# Tuning a minibinder against a putative oxidoreductase

The target, a putative oxidoreductase from Mycobacteriales: MIDVNLTGAWHTAKAAIPHLKDRGRGGSIIFINSTGGLTGVENIGHYVAAKHGLVGLMRSLALELASDRIRVNSVHPGSVDTDMIQNEATYAIFAPDLHEGARNRESLAVRFQSANALPIPWMEPRDISNAVLWLASEESRNMTGVALPVDAGQMAK

The starting minibinder, 63 residues long: MVNLDDYDVLGVQPKGDKTYSFFYNSETGKIIVTDSDDDDEIIDELDNLEEFLDFLDELLRNL

The site centers on a target strand running from Gly27 to Ile32. On one side lies a target helix bearing His19, Leu20 and Arg23, and on the other, helical residues from Pro125 to Ala136. The binder meets this surface with its N-terminal loop, its strands and a helix.

All structures and binding changes here are computed, and none is confirmed by measurement. Each trial makes substitutions in the template, meaning the best binder so far, and is judged against it.

Trial 1. What happens on changing glycine 11 to valine and aspartate 37 to glutamine? Prediction: binding improves. In the binder's first strand, Gly11 makes a backbone hydrogen bond with target Ser28, whereas Val11 rests against target Ile32. Loop position 37 has no lasting contact in either form. Valine suits a strand and offers nonpolar surface, so it is the likelier contributor, though it is not tested alone. Both substitutions enter the template.

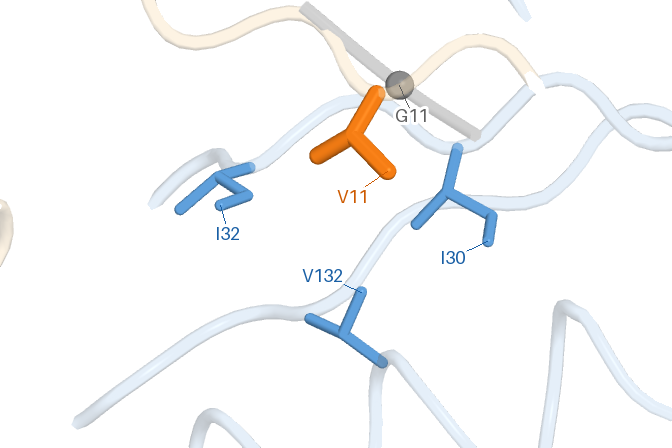
Glycine 11 to valine near target Ile30, Ile32 and Val132, with the old side chain gray, the new one orange and target residues blue. Each close-up shows one of several predicted models, with close polar atoms joined by dashes; a bond that most other predictions lack is treated as absent in the text.

Trial 2. Does changing glutamate 27 to glutamine matter? Prediction: binding is essentially unchanged. This binder loop residue makes no stable contact with the target, with or without its charge. The template keeps Glu27.

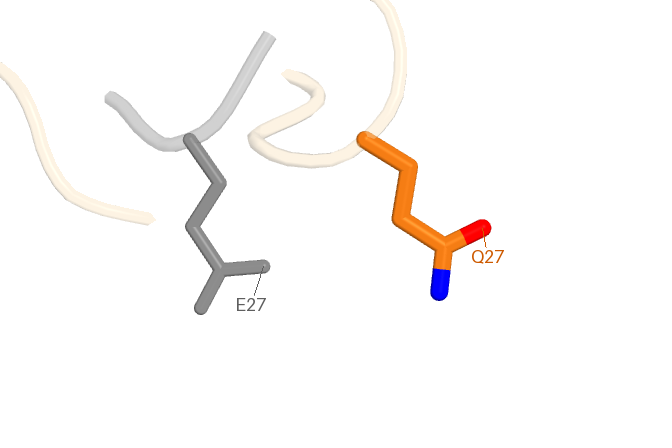
Glutamate 27 to glutamine, with no target residue near enough to draw.

Trial 3. What about aspartate 5 to valine, leucine 49 to phenylalanine and leucine 60 to histidine? Prediction: the modelled interaction gets weaker. Loop position 5 only grazes the target either way, and Phe49 sits more firmly on target Leu133. But where Leu60 nestles against target Pro125 and Ile128, His60 merely brushes target Thr82, and other contacts along the binder helix disappear. A polar ring may be a poor match for this greasy patch. The template stays.

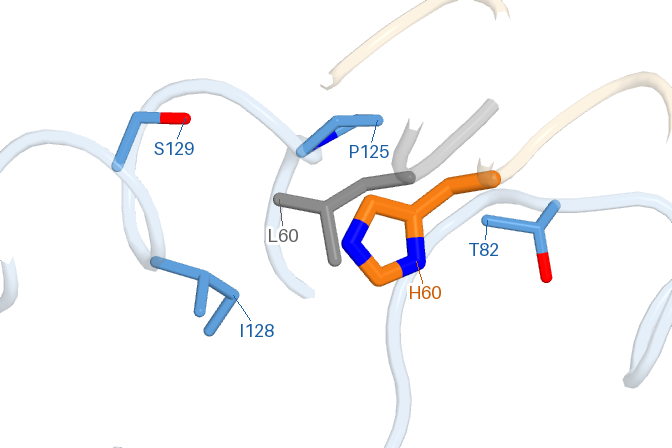
Leucine 60 to histidine beside target Thr82, Pro125, Ile128 and Ser129.

Trial 4. What does aspartate 17 to phenylalanine do? Prediction: binding stays about level. Asp17, in a binder loop, has no regular partner, while Phe17 reaches target Val4 and Gly8. The added contacts bring no clear benefit, for reasons the structure leaves open, and the substitution is dropped.

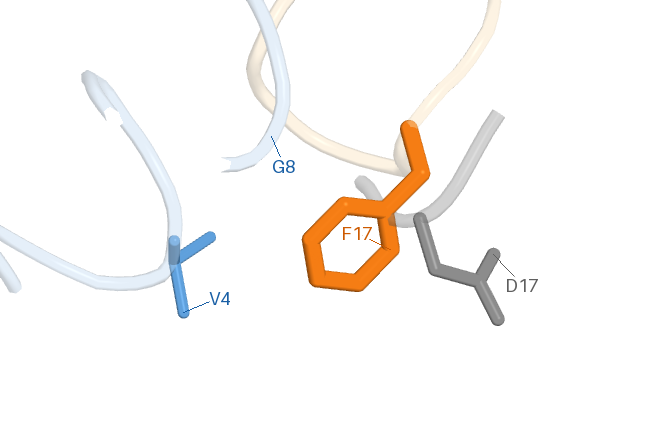
Aspartate 17 to phenylalanine near target Val4 and Gly8.

Trial 5. How do valine 12 to tryptophan and aspartate 57 to glutamine fare? Prediction: binding is greatly reduced. Trp12 keeps the strand's backbone bonds to target Ile30 and Ile32 and touches more of the target, including Asn5, Thr12 and Leu54, but the binder shifts. On the binder helix, Asp57 forms a salt bridge with target Arg126 and hydrogen bonds with target Ser129. Gln57 retains only contact with target Pro125, and binder Asp54 loses its salt bridge too. Lost charge pairing, added bulk or both may be responsible. Neither substitution is kept.

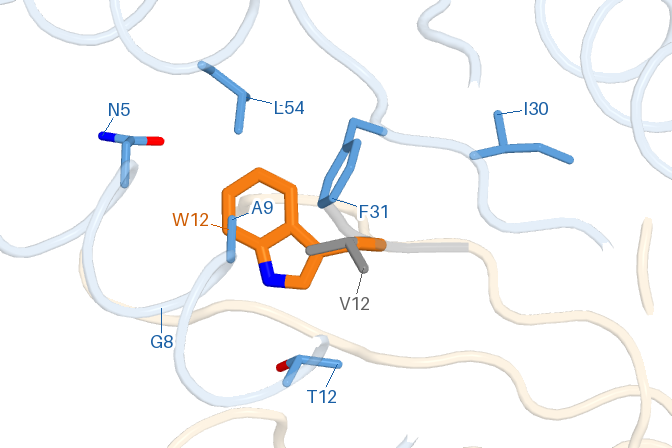
Valine 12 to tryptophan among target Asn5, Gly8, Ala9, Thr12, Ile30, Phe31 and Leu54.

Trial 6. What follows from leucine 60 to phenylalanine? Prediction: the modelled interaction gets stronger. Leu60 covers target Pro125 and Ile128, and Phe60 extends that coverage to target Ile32, Ser129 and Val132. The larger nonpolar ring appears to fill the space between the target's strand and helix, outweighing some contacts that binder Asp57 gives up. Phe60 joins the template.

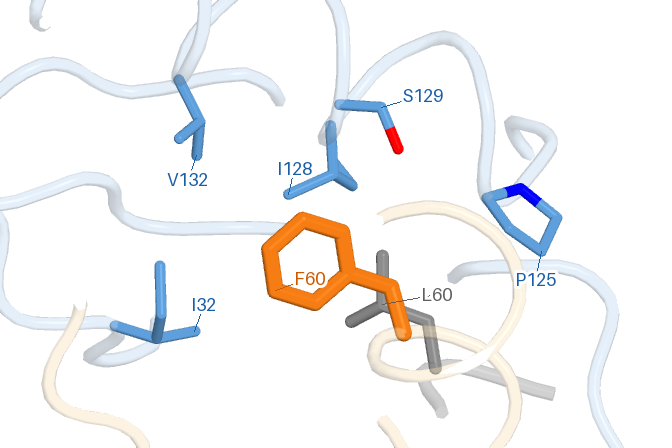
Leucine 60 to phenylalanine among target Ile32, Pro125, Ile128, Ser129 and Val132.

Trial 7. What comes of valine 9 to leucine, leucine 10 to glutamate and proline 14 to valine? Prediction: the set is expected to help. The binder's first strand settles into a new position. Glu10 trades leucine's contacts with target Ala16 and Ile29 for a hydrogen bond to target His19 and a salt bridge with target Arg23. Val14 supplies the backbone NH that proline lacks, pairs with target Ile30 and Ile32, and lies against target Phe31. Leu9 only skims target Ala136, where Val9 sat closely. Better strand pairing and charge matching are plausible causes, but cannot be separated. All three carry forward.

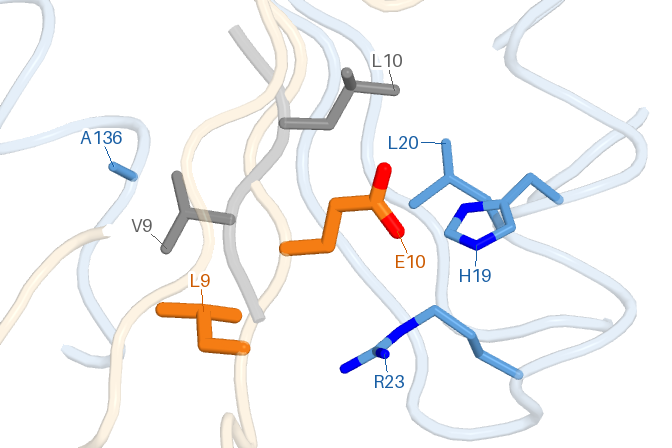
Leucine 10 to glutamate and valine 9 to leucine near target His19, Leu20, Arg23 and Ala136.

Trial 8. What is the effect of aspartate 8 to alanine, glutamine 13 to glutamate and phenylalanine 23 to leucine? Prediction: binding is severely impaired. Ala8 finds target Leu20, but Glu13 mostly loses glutamine's contact with target Ile32, perhaps because a charge sits poorly there. In the binder's second strand, Phe23 spans target His19 and Arg23, while Leu23 reaches only the arginine. The binder moves, and its N-terminal loop loses backbone hydrogen bonds to target Arg23 and Arg25. The template is retained.

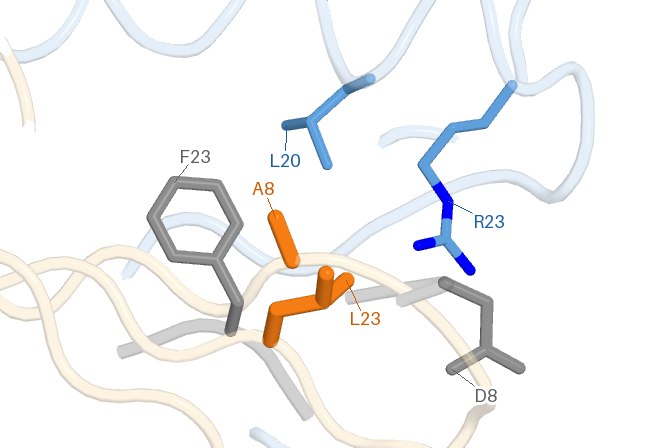
Aspartate 8 to alanine and phenylalanine 23 to leucine near target Leu20 and Arg23.

Trial 9. And phenylalanine 23 to isoleucine with aspartate 57 to threonine? Prediction: the modelled interaction gets much weaker. Ile23, like leucine, fails to reach target His19. Thr57 preserves the hydrogen bonds to target Ser129 but has no charge to pair with target Arg126. Again the binder shifts and its loop loses the same backbone bonds. Either substitution could account for the decline, and both are discarded.

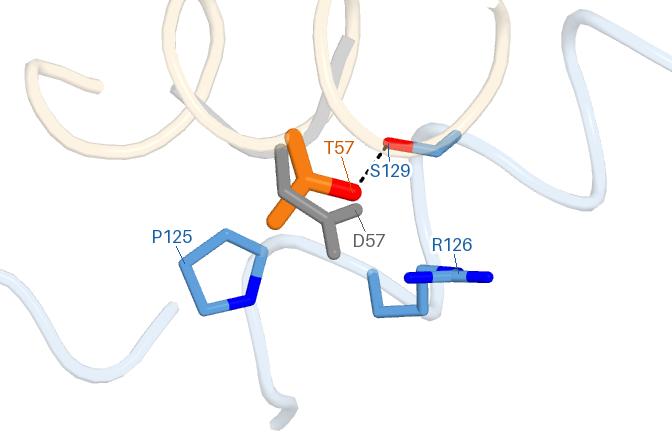
Aspartate 57 to threonine beside target Pro125, Arg126 and Ser129.

Trial 10. What if we change aspartate 8 to proline and aspartate 39 to asparagine? Prediction: this pair is expected to hurt. Both positions go from glancing contact to closer packing, Pro8 on target Leu20 and Arg23, and Asn39 on target His19. Yet the binder moves, and its N-terminal loop exchanges hydrogen bonds to target Arg23 and Arg25 for ones to target Glu138 and Glu139. Removing negative charge near a basic patch, or stiffening the backbone, may explain the result. The template keeps both aspartates.

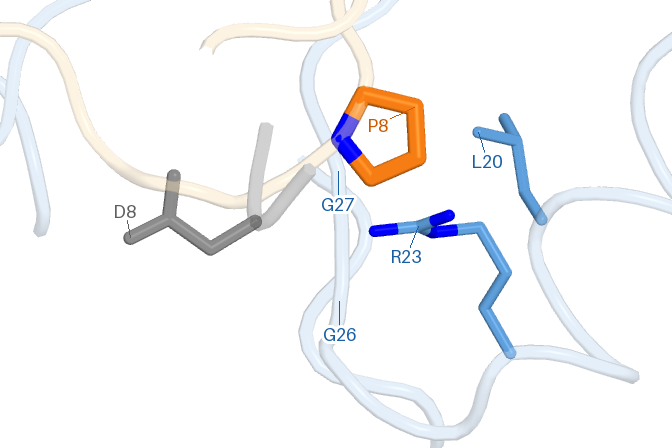
Aspartate 8 to proline near target Leu20, Arg23, Gly26 and Gly27.

Trial 11. How does lysine 15 to phenylalanine play out? Prediction: binding is improved. Both side chains lie against target Ile32 from the binder's first strand, so no new partner explains the difference. An aromatic ring presumably covers isoleucine better than a flexible, charged chain does. Phe15 is adopted.

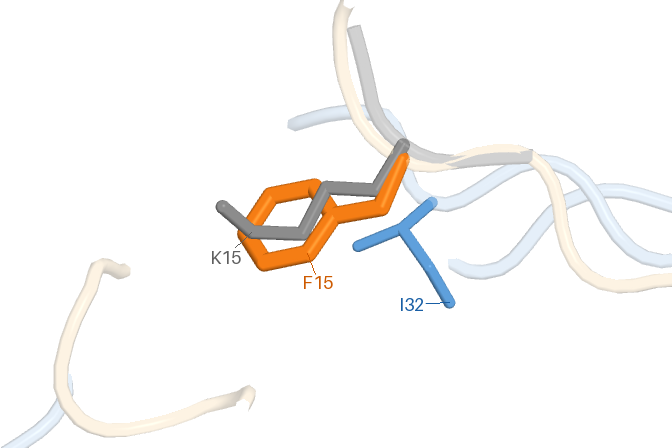
Lysine 15 to phenylalanine beside target Ile32.

Trial 12. What does phenylalanine 60 to valine change? Prediction: it impairs binding. Val60 still touches target Pro125 and Ile128 but falls short of target Ile32, Ser129 and Val132. Binder Leu63 also comes away from target Pro77 and Val80. Together with the leucine result, this suggests that the patch needs size as well as hydrophobicity. Phe60 remains.

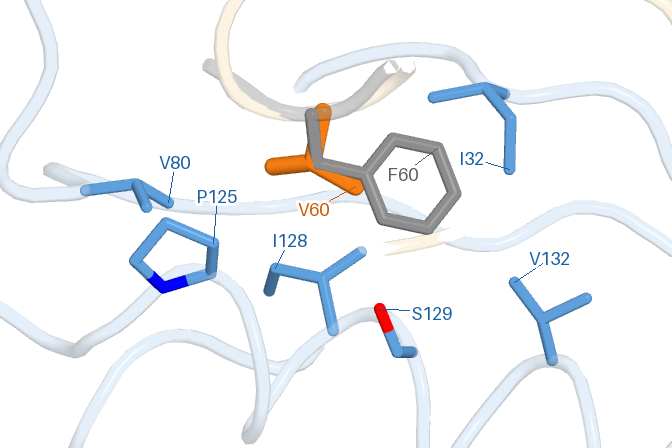
Phenylalanine 60 to valine among target Ile32, Val80, Pro125, Ile128, Ser129 and Val132.

Trial 13. What about glutamine 13 to methionine with lysine 30 to arginine? Prediction: binding hardly changes. Met13 keeps glutamine's contact with target Ile32 and adds target Val132, while position 30, in the binder's third strand, stays out of the interface. Binder Asp8 and Leu9 gain contacts as the N-terminal loop loses hydrogen bonds, so the effects may cancel. The template is left as it is.

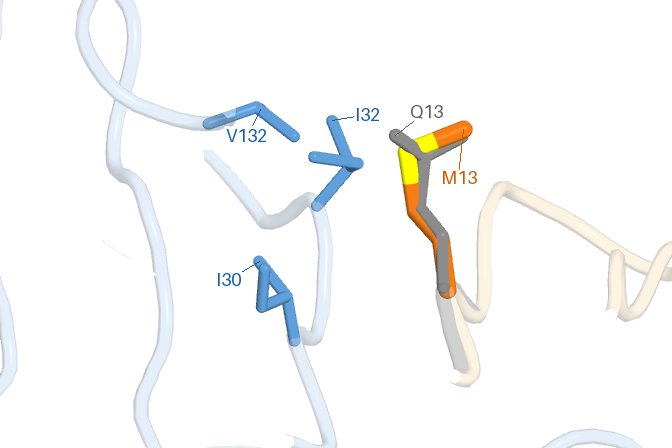
Glutamine 13 to methionine near target Ile30, Ile32 and Val132.

Trial 14. What happens when valine 11 to alanine accompanies glutamine 13 to methionine? Prediction: the pair improves binding. Ala11 gives up valine's contact with target Ser28 but stays against target Ala136, and Met13 again spans target Ile32 and Val132. This time the loop's hydrogen bonds survive. The smaller residue may let the strand seat more comfortably, either on its own or together with methionine. Both go into the template.

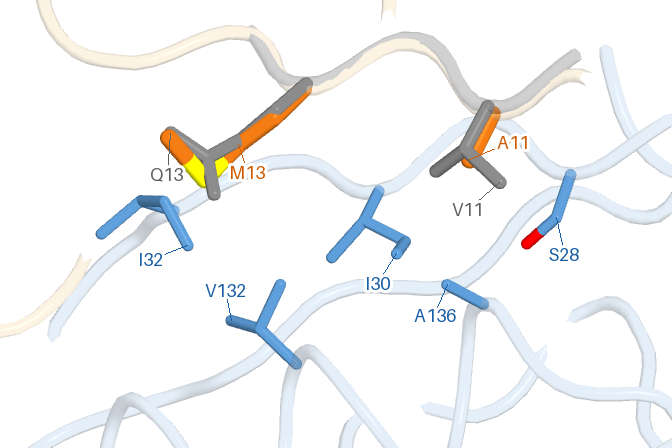
Glutamine 13 to methionine and valine 11 to alanine near target Ser28, Ile30, Ile32, Val132 and Ala136.

Trial 15. How do leucine 53 to isoleucine and aspartate 57 to phenylalanine compare with the template? Prediction: binding is reduced. Ile53 keeps leucine's contacts and adds target Asn130. Phe57 lies against target Pro125 and Arg126 but forfeits aspartate's salt bridge and its side-chain hydrogen bond to target Ser129. Binder Glu50 also loses its salt bridge, and binder Glu10 and Phe23 let go of target His19. Nonpolar packing seems a poor exchange for these interactions, and neither substitution is retained.

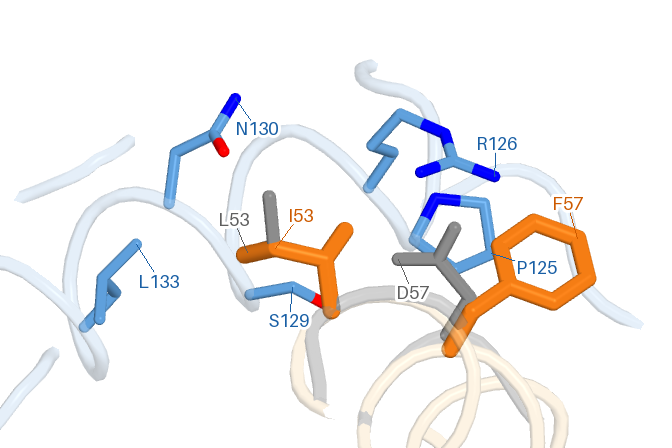
Leucine 53 to isoleucine and aspartate 57 to phenylalanine beside target Pro125, Arg126, Ser129, Asn130 and Leu133.

Trial 16. Does asparagine 62 to aspartate make a difference? Prediction: the modelled interaction is much the same. At the end of the binder helix, either residue only brushes target Met84, so the added charge has no evident partner. Asn62 stays.

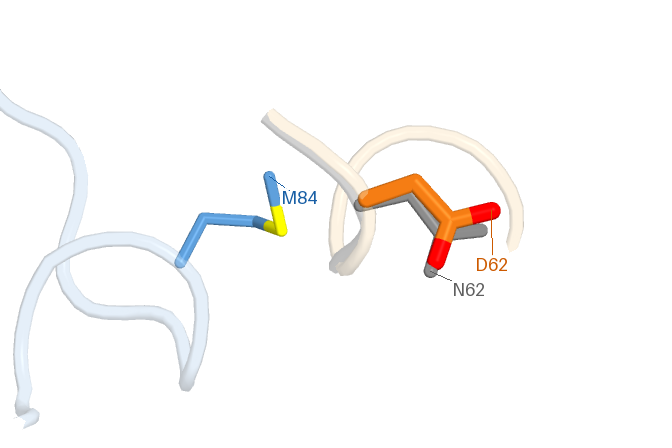
Asparagine 62 to aspartate near target Met84.

Trial 17. What results from aspartate 5 to lysine, valine 12 to lysine and phenylalanine 15 to leucine? Prediction: the set is expected to hurt badly. Lys5 loses aspartate's backbone hydrogen bond to target Arg25 and brings a like charge near it. Lys12 keeps the strand pairing but loses valine's contact with target Ile29, placing a charged side chain by nonpolar target Ala16 and Leu20. Leu15 still touches target Ile32, while binder Phe23 loses target His19 and Arg23. The lysines are the likelier cause, though neither is isolated. The template stands.

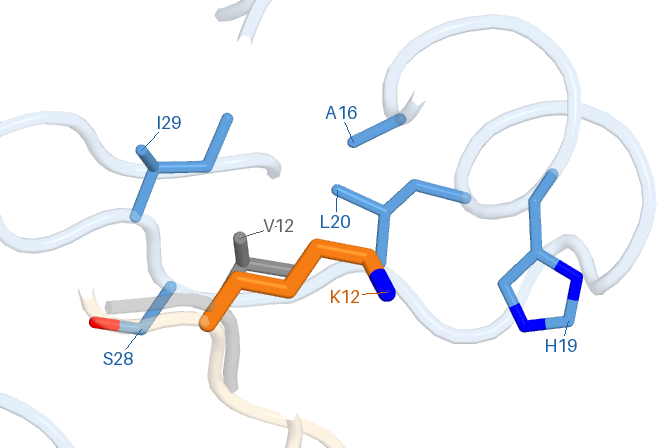
Valine 12 to lysine among target Ala16, His19, Leu20, Ser28 and Ile29.

The best design overall comes from trial 14. It carries Leu9, Glu10, Ala11, Met13, Val14, Phe15, Gln37 and Phe60, and is predicted to bind far better than the starting binder, with a confidently modelled interface.

Its sequence: MVNLDDYDLEAVMVFGDKTYSFFYNSETGKIIVTDSQDDDEIIDELDNLEEFLDFLDELFRNL

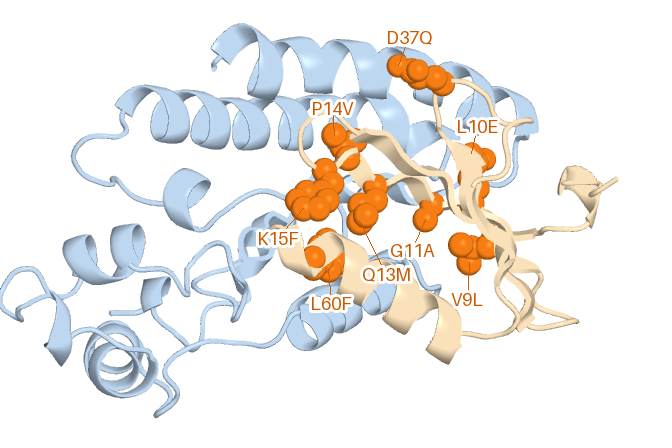
The final complex, with the target pale blue, the binder pale orange and side chains that differ from the start shown as orange spheres.

So what does this target want? The predictions favor a binder strand whose backbone, at positions 10, 12 and 14, pairs with target Ser28, Ile30 and Ile32. Valine suits binder positions 12 and 14, and alanine at 11 works alongside methionine at 13. The clearest single preferences are phenylalanine at 15, over target Ile32, and phenylalanine at 60, between the target's strand and helix. Binder Phe52, Leu53 and Leu56 continue that nonpolar face toward target Val132 and Leu133.

Around this core, the predictions favor acidic residues: binder Glu10 for target His19 and Arg23, and binder Glu50, Asp54 and Asp57 for target Arg126. They also favor keeping binder Phe23 against target His19 and Arg23, with the N-terminal loop close by.

They disfavor a smaller residue at binder position 60. On the less certain evidence of combined substitutions, they also argue against histidine there, tryptophan or lysine at 12, aliphatic residues at 23, and removing the negative charge at 5, 8 or 57.